Q: What is the target, and where does the binder sit?

A: It is an archaeal glycine cleavage system protein H. The binder, a nanobody, sits on a site made mostly of strands and their adjoining loops. All structures and outcomes here are model predictions, not measurements.

Q: Here are the sequences, each numbered sequentially, with no antibody numbering scheme.

Target: MDEDIMEFQIAHNRKYSKEHVWYQEKDDRLHIGISDFLAEDLGEILRVILRQAENEIDEEENMFSIWTSDEKLTFPCPFSGMIEEVNGEVEINPELVNESPYDLGWIMIITPHELDMENLLDADEYVEYLAEL

Starting nanobody: QVQLQESGGGLVQAGGSLRLSCAASGTTISTKPMGWYRQAPGKERELVAGIFTDGGTPYADSVKSRFTISRDNAKNTVYLQMNSLKPEDTAVYYCAAEEPEYPGEEYWGQGTQVTVSS

Predicted structure:
């Protein structure tokens, strides 16, 4: 394990994209946020712009965007589904994403129309991916 | 439809000031995150300043304390006050709006040229 990886935490109860988005399946829904690696790499998060709950989302439509002091990142959805909930606390207190990326800093909950997580990495695979960066 | 129209660019001597305007039509800017970006020849477009719906204003490190973003909701216009201009500020400056419920969906202006001479 590369020591740079040890500067951030990895949650082992969820899967990750190569874009550093985590997906945790609970009761046919996906809870979604960003990894601690990305939150640490971005530094201070100033705003999270969220797609609103109770709306359909199609594959490649953006779930959320994140503003920092010098960049904006946008995160497309890898599937279609229904946005069930969004975390209004991160709109008010975006530092929650930095401070608690796996818990209080969750971003949204989506019910996918068809669940397919084959292209996502488990925690061990994600750690290996980060070591290659 | 949504249109953003930049104005106020031009030629200015180093140390001078310029105020850019971005007039919006077809949308209300008070409900959208707004940003100024710039692109110098041969370089990638970079964020210069943003203004959020609640008034927060991020700035790129290279322009902090020299540039000020503001908006006038009654005129549906965003401004970029640029003071203490340097030759390295020479670029095309673009205004952009982000749709608040559709993250990453942006409307862009055509740009206005700023040239800073020594």

Each trial makes swaps in the nanobody's parent sequence, the best design so far. What do Y59L and E101D do?

A: Predicted binding is much stronger, and both swaps carry forward. In CDR3, D101 adds a hydrogen bond to target Q52, which E101 only rested against, despite lying near the like-charged target E91. CDR2 position 59 grazes target S69 either way, but binder L47 and D61 now reach target D70. Neither swap can be credited alone.

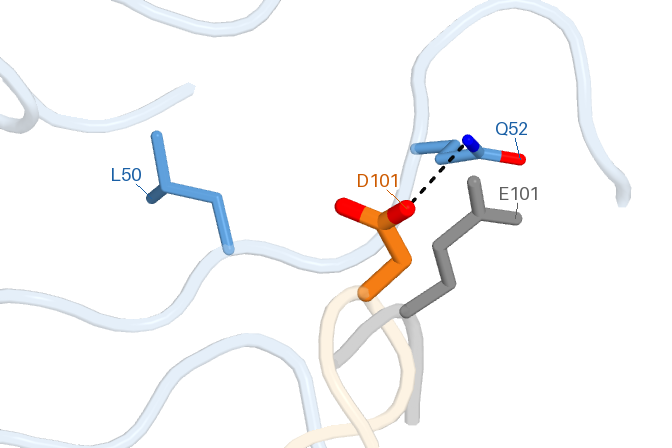
E101D beside target L50 and Q52, with the old side chain gray, the new one orange and target residues blue. The close-ups each come from a single predicted structure, whose polar contacts are dashed; only those that persist from model to model count as bonds in the text.

Q: What about E98L with P103W?

A: They are predicted to weaken binding greatly, leaving no reliable pose. In CDR3, E98 hydrogen-bonds to target S65 and W67 and forms a salt bridge with target K72, which leucine cannot do. Binder P103 nestles among target I49 to R51 and N62 to S65, where tryptophan is probably too bulky.

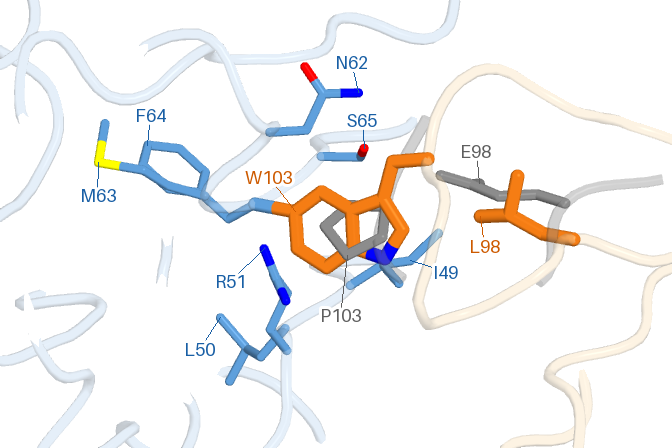
P103W and E98L, with target I49 to R51 and N62 to S65.

Q: And D54N with E98D?

A: Predicted binding is much weaker, and the nanobody cannot be placed confidently. Asparagine removes the charge that paired CDR2 position 54 with target R47. Binder D98 keeps its charge but may be too short to span target S65, W67 and K72.

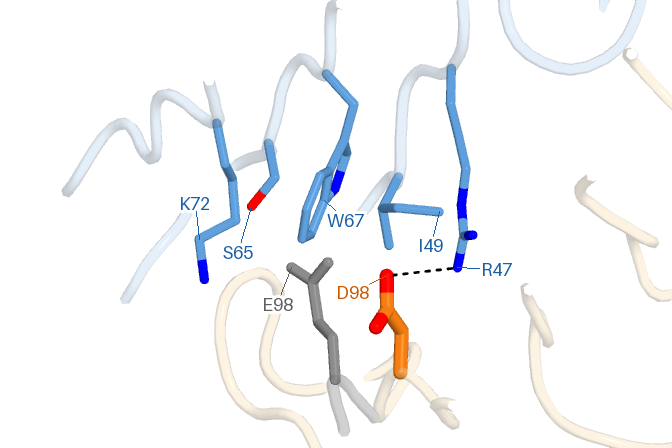
E98D with target R47, I49, S65, W67 and K72.

Q: How does the trial of T28S and D101E go?

A: Predicted binding is essentially unchanged, so the parent sequence stays. CDR1 position 28 has no steady target contact either way. Binder E101 loses the hydrogen bond to target Q52 at no apparent cost, suggesting that Y59L mattered more in the first trial.

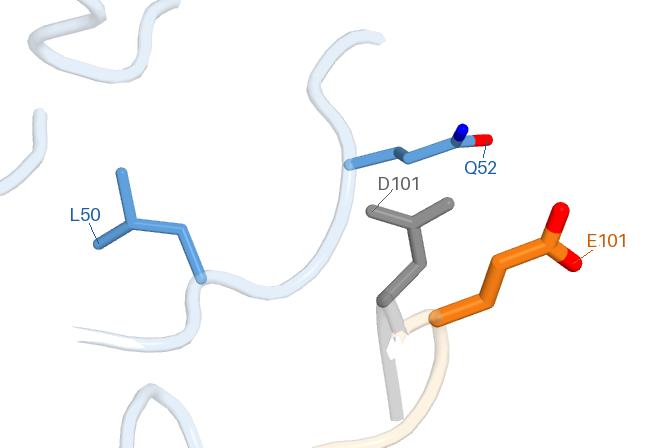
D101E near target L50 and Q52.

Q: What follows from P58R and L59Y?

A: The pair is predicted to weaken binding sharply, and no dependable pose emerges. In CDR2, P58 lay against target L46 and S69, a spot that may suit a compact ring better than a long, charged arginine. Restoring the starting tyrosine next door could also contribute.

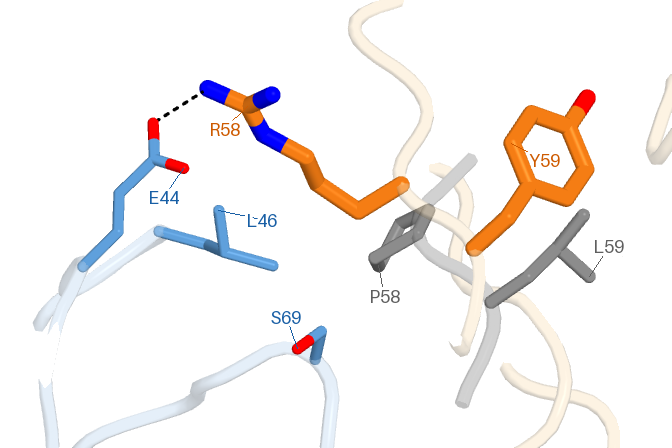
P58R and L59Y with target E44, L46 and S69.

Q: What happens with P33A and P100N?

A: Predicted binding is stronger, and this becomes the parent sequence. In CDR1, A33 touches target W67 as proline did. Binder N100 brushes target R47 and I49, where P100 had no steady contact, and binder P103 adds target M63. These changes are small, so removing prolines may help by letting the loops settle.

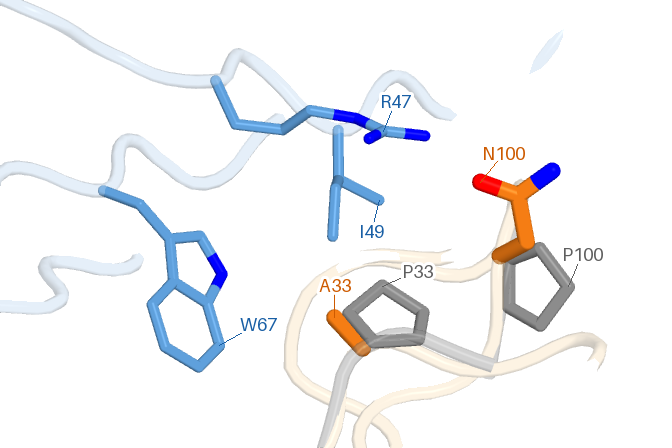
P33A and P100N with target R47, I49 and W67.

Q: How about L59G and D101V?

A: Predicted binding is far weaker. Binder G59 gains a backbone hydrogen bond with target S69, but binder L47 and D61 lose target D70. Binder V101 still touches target Q52 without hydrogen-bonding to it. Since that bond seemed dispensable earlier, a glycine loosening the end of CDR2 is a plausible cause, though valine may share the blame.

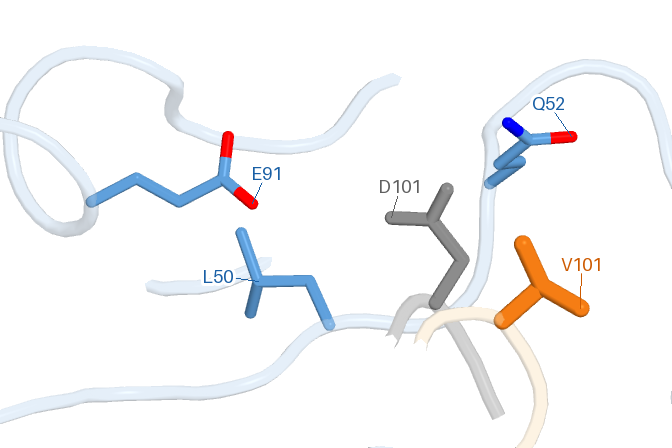
D101V with target L50, Q52 and E91.

Q: And N100P with D101E?

A: Together they are predicted to weaken binding. Binder E101 keeps the hydrogen bond to target Q52 this time, while binder P100 grazes target I49 but no longer R47. D101E appeared harmless before, which points tentatively to the proline constraining CDR3.

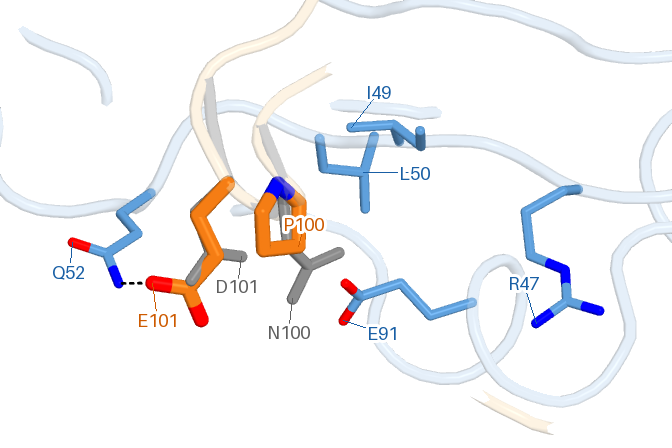
D101E and N100P with target R47, I49, L50, Q52 and E91.

Q: What do F52G and G104S do?

A: Predicted binding is much weaker, with no trustworthy pose. The CDR2 ring of F52 covered target L46, R47 and W67, and glycine offers nothing in its place. Binder G104 passes close to target N62, S65, K72 and T74, where even serine might crowd the loop.

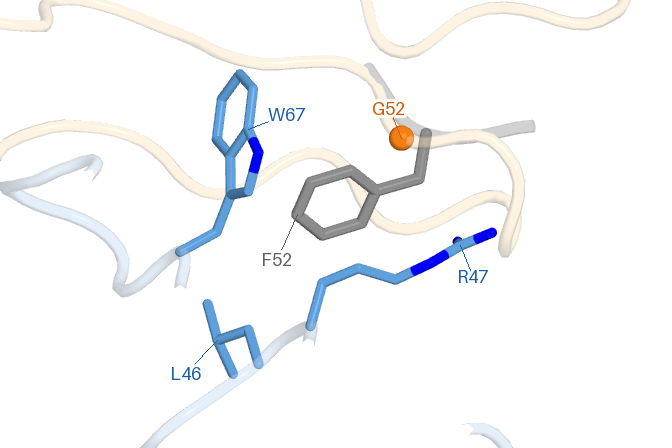
F52G, laid onto the earlier pose, with target L46, R47 and W67.

Q: What comes of P58L and E99D?

A: This trial gives weaker predicted binding. Binder L58 keeps target L46 but trades S69 for W67. Meanwhile binder A33 loses target W67 and binder F52 loses target L46, as though leucine displaced its neighbours. CDR3 position 99 only skims target I49 with either acid.

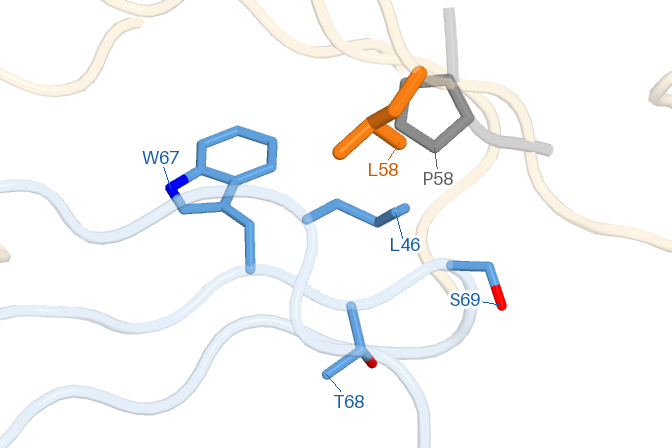
P58L with target L46, W67, T68 and S69.

Q: What about D101P and P103A?

A: They are predicted to weaken binding severely, and the pose becomes uncertain. Binder P101 gives up a polar side chain beside target Q52 and restricts the backbone. Alanine probably underfills the hollow around target I49 and F64 that binder P103 occupied, just as tryptophan may have overfilled it.

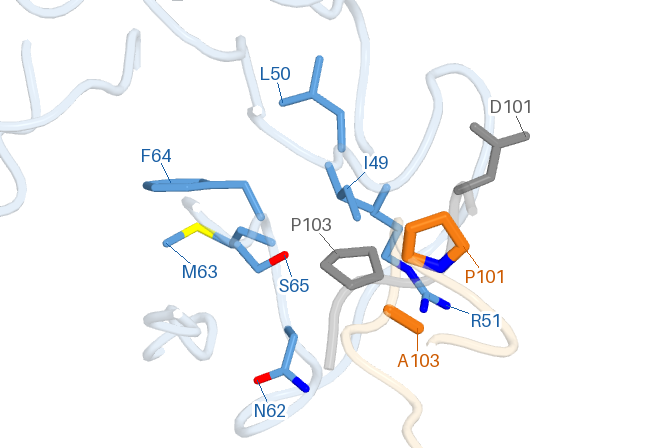
P103A and D101P, laid onto the earlier pose, with target I49 to R51 and N62 to S65.

Q: How do G56K and E106D fare?

A: They are predicted to strengthen binding, and both join the parent sequence. In CDR2, K56 hydrogen-bonds to the backbone of target L46, where glycine had no steady contact. In CDR3, the shorter D106 keeps the salt bridge with target K72, and neighbouring E105 gains one with target R51. Either swap could be responsible.

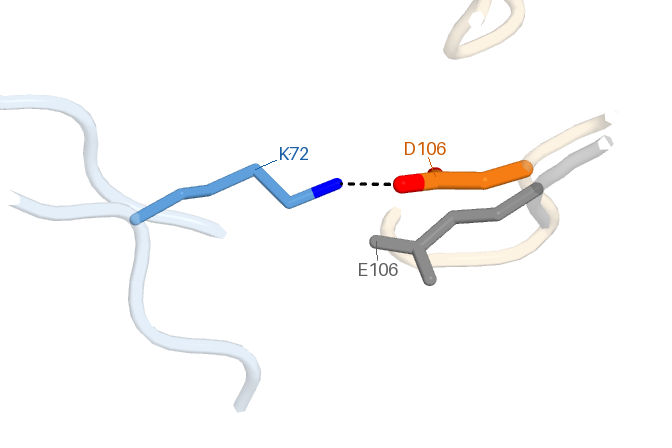
E106D with target K72.

Q: And P58I with Y102L?

A: Predicted binding is weaker. Like leucine, binder I58 moves from target S69 to W67, and binder F52 again loses target L46. Binder K56 loses its hydrogen bond too. Binder L102 only grazes target R51, where tyrosine also brushed I49 and L50. The repeated pattern suggests that larger side chains at 58 disturb CDR2.

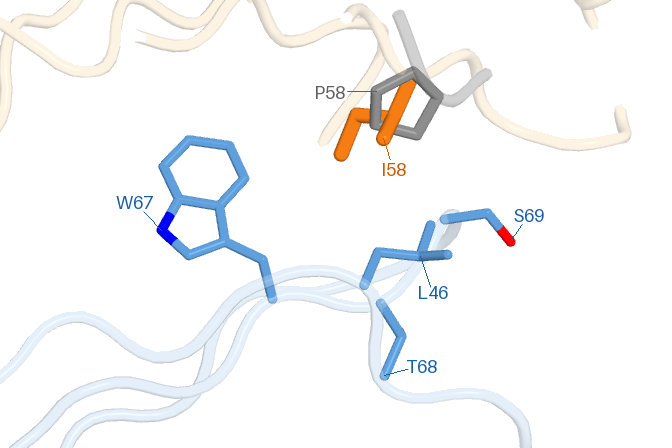
P58I with target L46, W67, T68 and S69.

Q: What is the result of K56Y and G104E?

A: Much weaker binding is predicted. Binder Y56 lies against target L46 and R47 in place of lysine's hydrogen bond, while binder F52 loses target L46. Binder E104 merely grazes target R51, away from glycine's former neighbours, and binder E98 no longer packs against target K72. As with serine, there may be no room at 104.

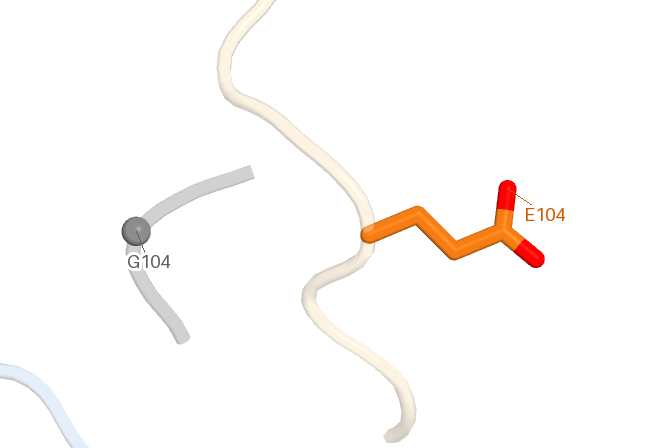
G104E, with the old binder laid onto the new pose.

Q: What about K32N and N100L?

A: Predicted binding stays about level, and the parent sequence is kept. CDR1 position 32 makes no steady contact either way. Binder N100 hydrogen-bonds to target R47 in the parent sequence, whereas leucine just brushes it, and binder K56 also loses its bond to target L46. Neither bond seems essential.

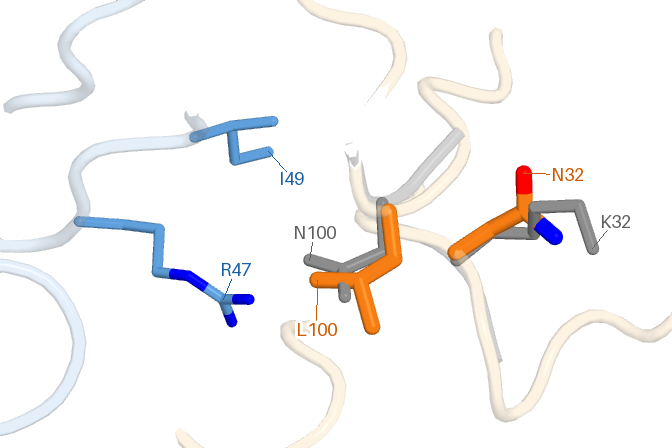
N100L and K32N with target R47 and I49.

Q: How do G35D and D106E turn out?

A: They are predicted to weaken binding greatly. Binder G35 hardly touched target W67, while D35 presses on it and forms a salt bridge with target K72. Binder E106 keeps its own bridge to that lysine. However, binder A33 loses target W67, and binder L47 and D61 lose target D70. Earlier parent sequences carried E106, so crowding by aspartate at 35 is the likelier cause.

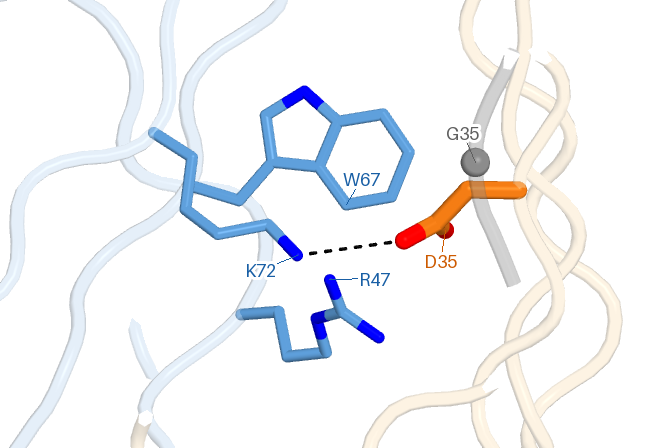
G35D with target R47, W67 and K72.

Q: And F52L with D106N?

A: Predicted binding is far weaker, and the pose shifts. Binder L52 leaves target L46, R47 and W67 for L96. Binder N106, now uncharged, exchanges the salt bridge with target K72 for a hydrogen bond to target D103. Losing the ring, the charge or both may unseat the nanobody.

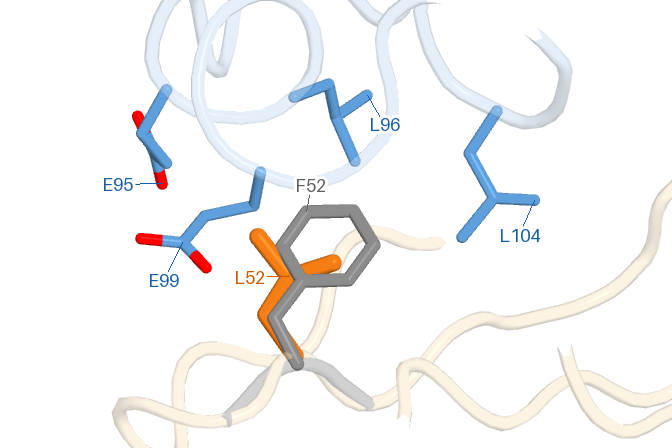
F52L, with the old binder laid onto the new pose, near target E95, L96, E99 and L104.

Q: Which design is best overall?

A: The one carrying P33A, G56K, Y59L, P100N, E101D and E106D. Its predicted binding is much stronger than at the start, and its interface is modelled with confidence.

Final nanobody: QVQLQESGGGLVQAGGSLRLSCAASGTTISTKAMGWYRQAPGKERELVAGIFTDGKTPLADSVKSRFTISRDNAKNTVYLQMNSLKPEDTAVYYCAAEENDYPGEDYWGQGTQVTVSS

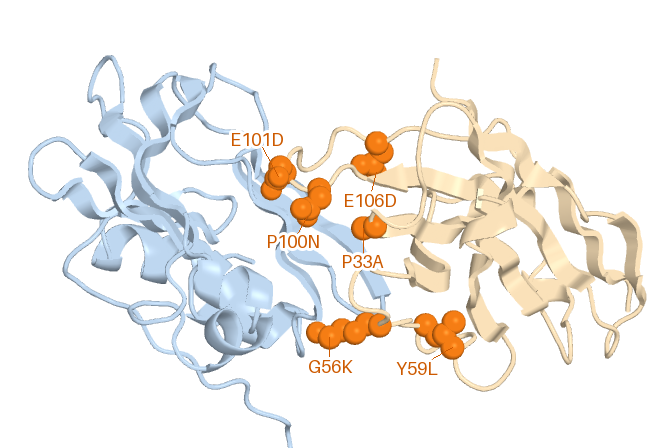
The final complex, with the target pale blue, the binder pale orange and side chains that differ from the start as orange spheres.

Q: So what does this target want from a binder?

A: Swaps came in pairs, so single-position preferences are inferences. The predictions favor covering the target's L46 and W67 patch with an aromatic ring at binder 52, flanked by compact A33 and P58 and framework L47. They favor leucine at binder 59, with the adjoining backbone meeting target S69 and D70.

In CDR3, they favor a full-length glutamate at 98 for target S65, W67 and K72, proline at 103 in the hollow by target I49 and F64, and glycine at 104. Acids at binder 105 and 106 complement target R51 and K72. Lysine suits binder 56, and either acid is tolerated at 101, while 28, 32 and 100 appear forgiving.

The predictions argue against proline at binder 100 or 101, glycine at 59, extra bulk at 35, 58 or 104, and shrinking 52 or 98. A new hydrogen bond or salt bridge appears to be worth little if it displaces the packing already there.